# Side-chain substitutions in a minibinder against a lipocalin-like protein

A surface that mixes aromatic and aliphatic side chains with charged groups and exposed backbone poses a double problem: a binder must cover the nonpolar parts without stranding the polar ones away from water. A lipocalin-like domain-containing protein from Cyclobacteriaceae presented such a site, spread over strands, loops and helices, to a 73-residue, three-helix minibinder.

Target sequence: MRLKLKIYVIAALLLGTAACKADKSDNKLLGNWYGFDADSAYYELYIKDTLIILNHEKLGIAEYVYEKDGDKLITTTPLFFERVWSLDTLTDSIVVISDSLGVRKFQRMDIEVDFFKSLNDSTEYYRFRENFVLRNPKFKTD

Starting binder: QGFSSRRVTDMDFEQFQRLMRLIARIRDLLLEAKRKGSEEAWEENFERARNDPDLKEVLRRNGEEALGLTATL

Here is the predicted structure of the unmutated complex.
């Protein structure tokens, strides 16, 4: 009798933890974001399941493989350099991540021309490129 | 032949597509190394990328920009 109750409690705890870990399908990182680096340079991030594309106004296109592991974000460069970030804030509109060196904040954005769709259509690519320039506050102020 | 710039404002559509195909190849090598999970597999896939003439310049450029990426991701 009490053994059966203990089994139910253990099973309920395991189901609860499994449900939290199975929340990978609800990945709020997916989509498009913008931010500014320490030199106030404008950049955008386009995030898919395993890939982050950085579009930096000065450095250009760069890529990371990433993994979201609970409250951690692990990014890996093509040189196999890993960083482990704490996901301090993750909402529908704001991401804040941090490590021992600093903090990064990204704001979600809606863009008319999806970056990944522009890979197969030159008209969409040139629209994307023009719109990227227009979103940068530095190009608007002159 | 090589890449003079990875900025979208400096690339036409063909150059953009070529860069993204190379990025996809590097991504696949990274994901394979992570799936295997051994230091030897990690080093092997990195050396394969470094020895590929098409990927070598992309990786060299990423190496230079990775030092700047300490300020980004």
């Amino acid at each position: 009798m009490r053994l059966k109750l203990k089994i139910y409690v253990i099973a309920a705890l395991l189901l609860g933890t499994a449900a939290c870990k199975a929340d990978k399908s609800d990945n709020k990182l997916l989509g498009n974001w913008y931010g500014f680096d320490a030199d106030s340079a404008y950049y955008e991030l386009y995030i898919k399941d395993t890939l982050i594309i950085l579009n930096h106004e000065k450095l250009g296109i760069a890529e990371y493989v990433y993994e979201k592991d609970g409250d951690k974000l692990i990014t890996t460069t093509p040189l196999f350099f890993e960083r482990v970030w704490s996901l301090d804030t993750l909402t529908d509109s704001i991401v804040v991540i941090s490590d021992s060196l600093g903090v990064r904040k990204f704001q979600r954005m809606d863009i008319e021309v999806d970056f990944f769709k522009s890979l197969n259509d030159s008209t969409e690519y040139y629209r994307f490129r023009e719109n990227f320039v227009l979103r940068n506050p530095k190009f608007k102020t002159d | 032949q090589g890449f003079s710039s990875r900025r979208v404002t400096d690339m036409d559509f063909e150059q953009f597509q070529r860069l993204m195909r190379l990025i996809a190849r590097i991504r696949d090598l990274l994901l394979e190394a992570k799936r295997k999970g051994s230091e030897e597999a990690w080093e092997e896939n990195f050396e394969r990328a470094r020895n590929d003439p098409d990927l070598k310049e992309v990786l060299r450029r990423n190496g230079e920009e990775a030092l700047g990426l300490t300020a980004t991701l």

All structures and binding effects, however plausible, were computed rather than measured. Each mutant was made from, and compared with, the best design so far, called the incumbent.

## Helices 1 and 3

K34Y, in helix 1, weakened predicted binding. Binder Lys34 had lain against target Val65 and formed a salt bridge with target Glu82, whereas the tyrosine met target Leu14 and Leu15. These nonpolar contacts probably did not repay the lost charge pair, and the starting design was retained.

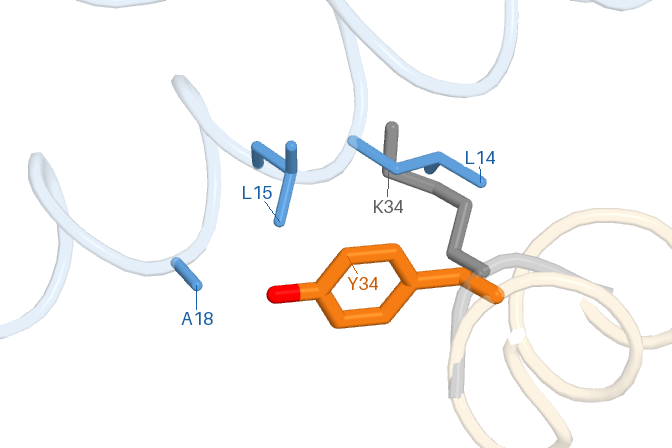
K34Y near target Leu14, Leu15 and Ala18, with the old binder laid onto the new pose, the old side chain gray, the new one orange and target residues blue. Each close-up shows one of several predicted models, with close polar atoms joined by dashes; some don't hold up in repeat predictions, and the text doesn't count them.

Next came A66F, in helix 3, which helped modelled binding. Alanine had only grazed target Leu79, while phenylalanine rested against both Leu79 and Phe81 of the target. The ring likely covered hydrophobic surface beyond the reach of a methyl group. This mutant became the incumbent.

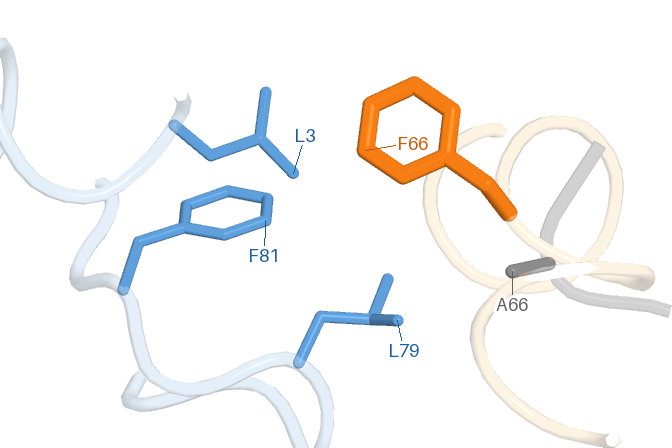
A66F with target Leu3, Leu79 and Phe81.

## The terminal loops and helix 1

Against the incumbent, V8I/L30M tied on predicted affinity and was not kept. In the binder's N-terminal loop, Ile8 exchanged target Ile61 for Phe128 and preserved the backbone hydrogen bond to target Tyr125. In helix 1, Met30 added target Thr77 and Pro78. Together, these conservative changes rearranged the packing without evident benefit.

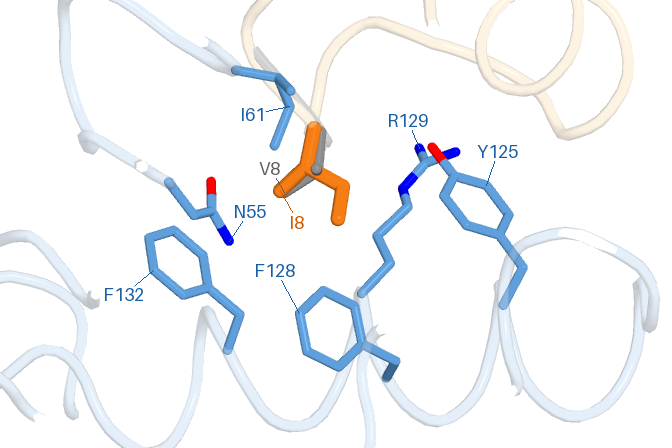
V8I among target Ile61, Tyr125, Phe128, Arg129 and Phe132.

When T9S/L73S was made, computed binding fell sharply. Binder position 9 remained marginal, but the C-terminal Leu73 had nestled among target Ile52, Tyr64, Trp85 and Phe106, with backbone hydrogen bonds to target Thr75 and Arg83. Ser73 held no lasting contact, and the pose shifted. Loss of this hydrophobic anchor was the likelier cause, although neither mutation was tested alone.

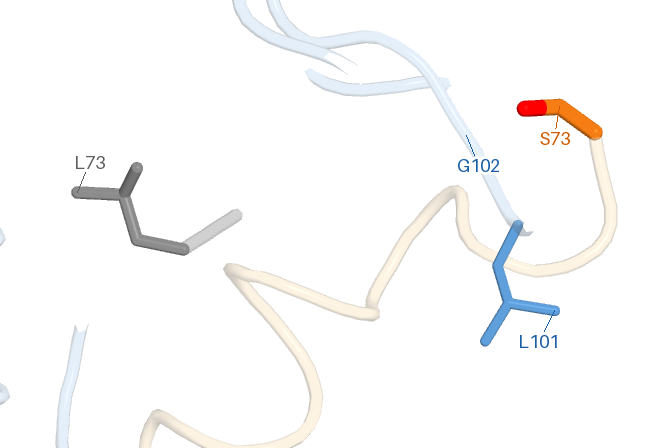
L73S near target Leu101 and Gly102, with the old binder laid onto the new pose.

## Around the target's Pro78 loop

I23Y left predicted binding essentially as it was. In helix 1, isoleucine had touched target Glu63; tyrosine also reached target Ile61, Ala62 and Pro78 and hydrogen-bonded to the Ile61 backbone. Binder Ile26 and Leu29 meanwhile lost target Phe80, which may have offset the gains. The incumbent stayed.

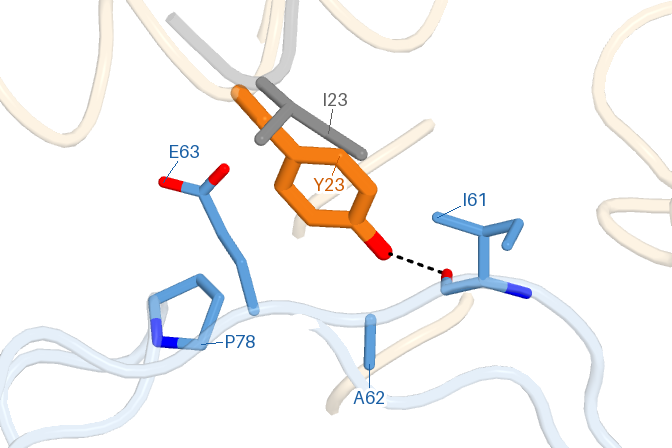
I23Y with target Ile61, Ala62, Glu63 and Pro78.

The next mutant, N62H/G63Y in helix 3, hurt modelled binding. Binder His62 remained against target Pro78 and Leu79 but lacked the asparagine's hydrogen bond to the Pro78 backbone. Binder Tyr63 engaged target Leu79 more fully than glycine had. Either the missing bond or the replacement of a flexible glycine could have been responsible.

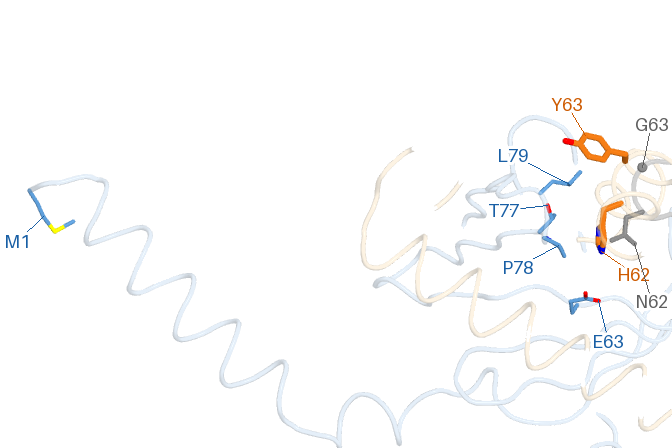
N62H/G63Y near target Glu63, Thr77, Pro78 and Leu79.

## Helix 2 and the N-terminal loop

E39I/E43W lost to the incumbent on predicted affinity. Neither helix 2 position engaged the target consistently before or after, so direct contacts did not explain the result. Replacing two well-solvated glutamates with hydrophobic residues may have affected the binder itself.

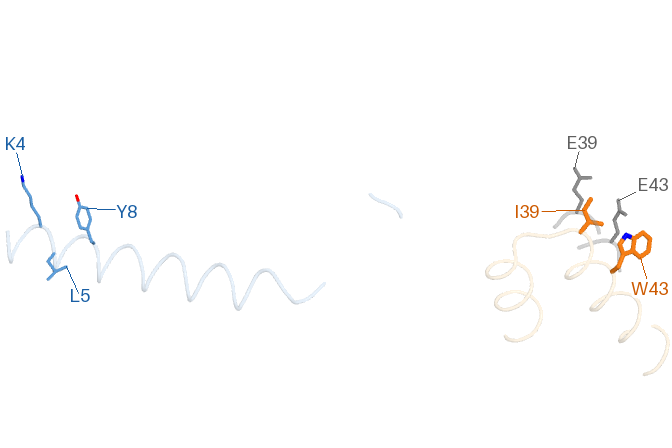
E39I/E43W with target Lys4, Leu5 and Tyr8.

With T9P, computed binding stayed about level. Threonine had only brushed target Arg129 and Val133, whereas proline settled against target Phe132 and Val133. The binder's loop apparently accommodated the rigid ring without profiting from it, and the mutation was not carried forward.

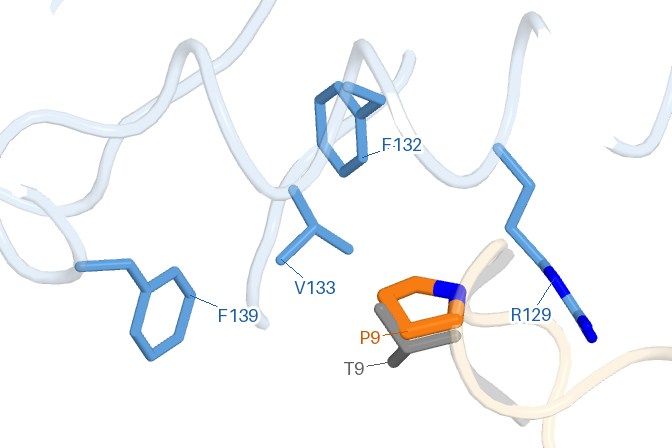
T9P beside target Arg129, Phe132, Val133 and Phe139.

E39R made no appreciable difference to predicted binding and was also set aside. Like glutamate, arginine found no regular partner on the target, suggesting that the sign of the charge mattered little at this helix 2 position.

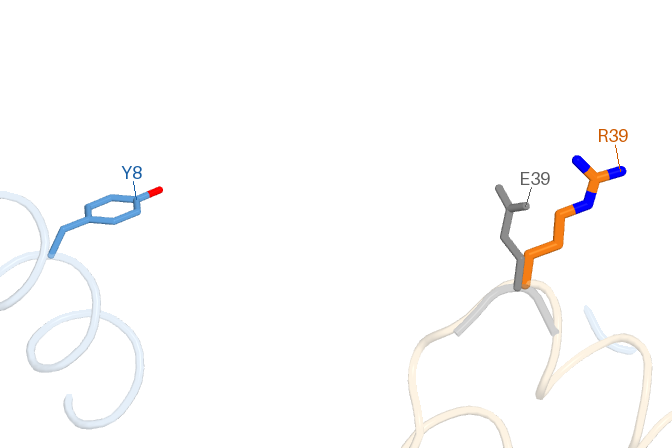
E39R with target Tyr8.

## The target's helical patch and strands

As for F16N/L69A, it hurt modelled binding severely. In helix 1, binder Phe16 had lain against target Phe115, Ser118, Leu119 and Tyr125, of which asparagine retained only Tyr125. In helix 3, Ala69 lost the leucine's backbone hydrogen bond to target Tyr64, and the pose moved. A small amide probably suited the largely nonpolar patch poorly, but the two effects could not be separated.

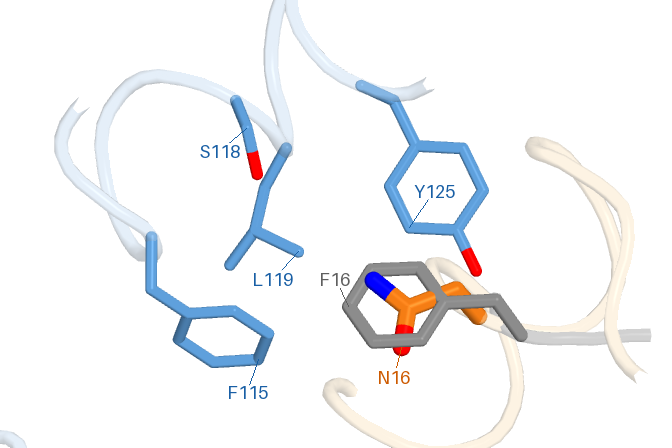
F16N facing target Phe115, Ser118, Leu119 and Tyr125.

Against the incumbent, R6L/T72M won on predicted affinity. Binder Leu6 preserved the loop's backbone-to-backbone hydrogen bond with target Ile61. At the end of helix 3, Met72 kept the threonine's contacts with target Tyr43, Leu54 and Arg104 and added target Asp37 and His56. The longer, flexible side chain plausibly filled this site better, though Leu6 may also have contributed. Both mutations joined A66F in the new incumbent.

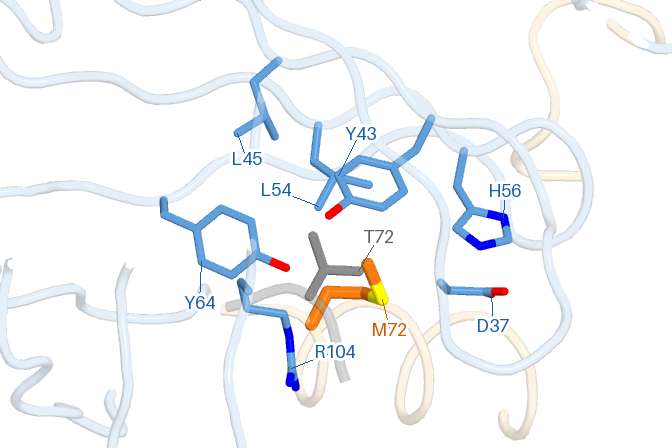
T72M among target Asp37, Tyr43, Leu54, His56 and Arg104.

When L30M was made alone, computed binding went down. Methionine gained target Thr77 and Pro78 but gave up target Val65, and binder Lys34 lost its hydrogen bond to target Thr76. In the background where V8I/L30M had tied, Leu30 had no Val65 contact to lose. That difference, or compensation by V8I, could reconcile the results.

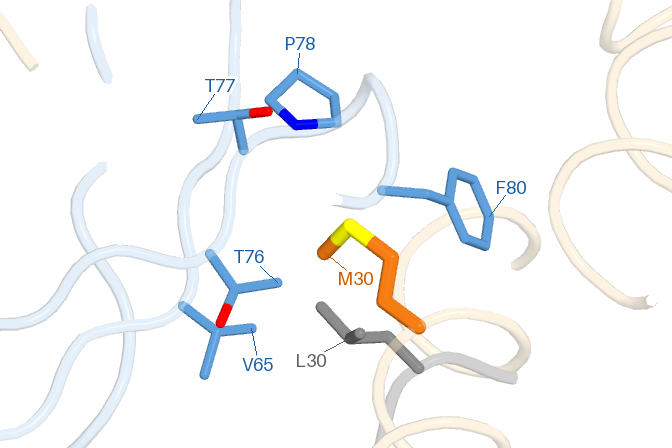
L30M with target Val65, Thr76, Thr77, Pro78 and Phe80.

A71Y left predicted binding much the same and was not adopted. At this helix 3 position, both residues made backbone hydrogen bonds to target Arg83 and Arg104. The ring added no packing, consistent with a position that acted through its main chain.

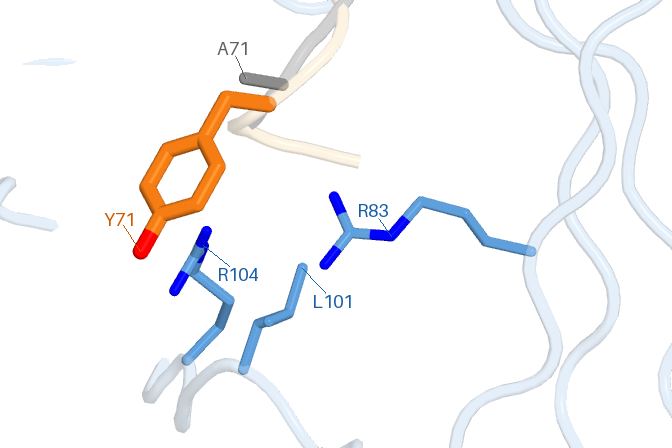
A71Y near target Arg83, Leu101 and Arg104.

## Along the binder's helices

The following pair, L29D/E65R, hurt modelled binding. In helix 1, Asp29 lost the leucine's glancing contact with target Phe80, while in helix 3, Arg65 lay against target Leu59 as glutamate had. These small changes explained little; aspartate's low helix propensity or the altered charges may have mattered.

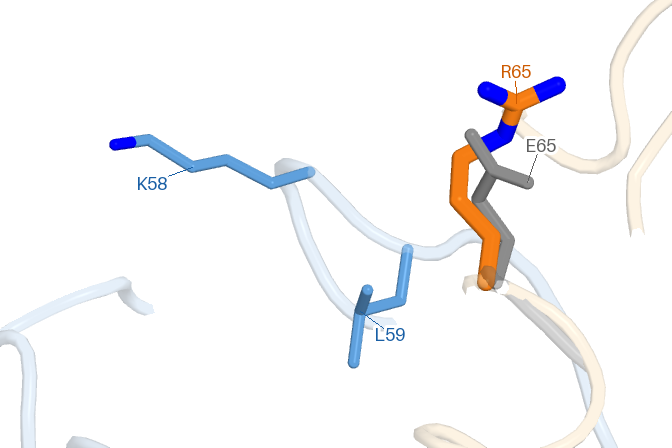
E65R beside target Lys58 and Leu59.

Q17V/R27Q lost heavily to the incumbent on predicted affinity. Binder Val17 could not reproduce the glutamine's hydrogen bond to the backbone of target Leu119. Binder Gln27 still touched target Glu63 but lacked the arginine's salt bridge to it and its contact with target Leu51. Helix 1 thus lost polar links to separate parts of the target, and either or both may have driven the decline.

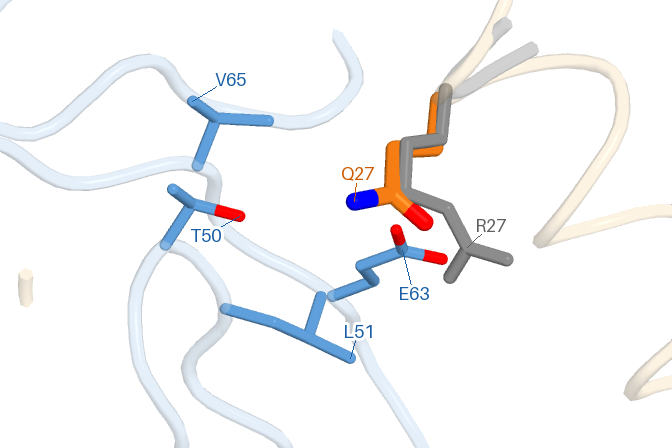
R27Q with target Thr50, Leu51, Glu63 and Val65.

When F13S was introduced, computed binding held roughly steady. Phenylalanine had spread from helix 1 across target Leu119 through Ser122, Tyr125 and Tyr126. Serine kept only Ser122 and Tyr126, including the backbone hydrogen bond to the latter. New contacts from binder Gln17 to target Ser118 and Leu119 may have compensated. The incumbent kept Phe13.

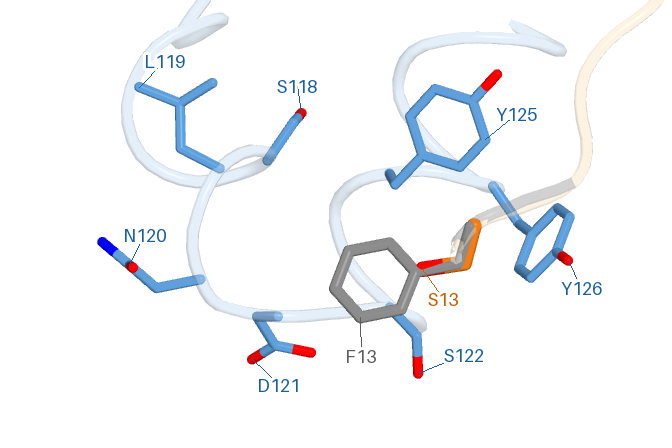
F13S near target Leu119, Asn120, Asp121, Ser122, Tyr125 and Tyr126.

A49W/E65V left predicted binding about where it was. In helix 2, alanine had skimmed target Phe80, whereas tryptophan covered target Pro78, Leu79 and Phe80 and hydrogen-bonded to the Pro78 backbone. Binder Val65 still met target Leu59. Contacts lost by binder Trp42 and Phe46 possibly cancelled the gain, and the pair was not retained.

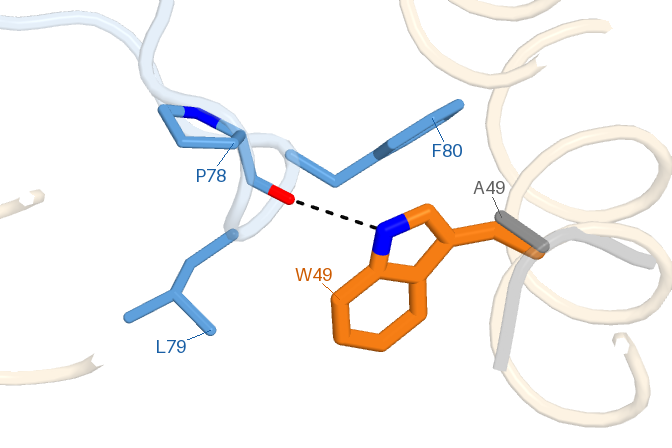
A49W with target Pro78, Leu79 and Phe80.

## The interface as a whole

The best design overall was R6L/A66F/T72M, whose predicted binding was far better than that of the start.

Final binder: QGFSSLRVTDMDFEQFQRLMRLIARIRDLLLEAKRKGSEEAWEENFERARNDPDLKEVLRRNGEEFLGLTAML

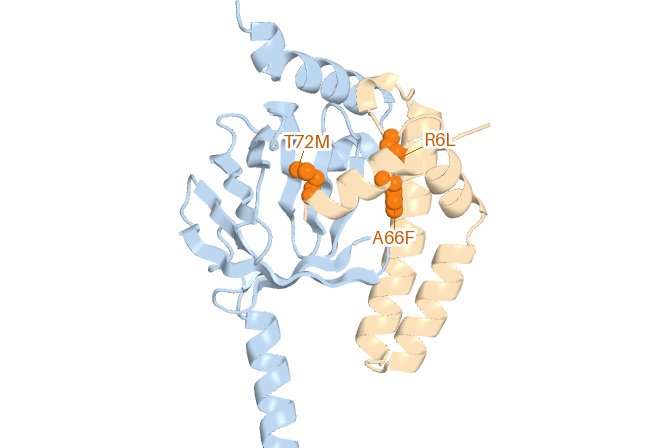
The final complex, with the target pale blue, the binder pale orange and the side chains that differ from the start as orange spheres.

The predictions favored hydrophobic side chains toward the binder's C-terminus. The clearest case was an aromatic ring at position 66, against target Leu79. Paired mutations also supported methionine at 72, near target Tyr43 and Leu54, and leucine at 73, among target Ile52, Tyr64 and Trp85.

On binder helix 1, they favored Leu30 against target Val65 and a positive Lys34 opposite target Glu82. Evidence from pairs further supported an aromatic Phe16 on the target's helical patch, a hydrogen-bond donor at 17 for the backbone of target Leu119, and Arg27 opposite target Glu63.

The models argued against making the hydrophobic anchors at 16 and 73 small and polar, removing the salt bridges, or making binder positions 39 and 43 hydrophobic together. They also disfavored N62H/G63Y and L29D/E65R. Larger rings at binder positions 23, 49 and 71 brought no net predicted gain, and the ring at 13 appeared dispensable, so the extent of contact alone was a poor guide to what this target preferred.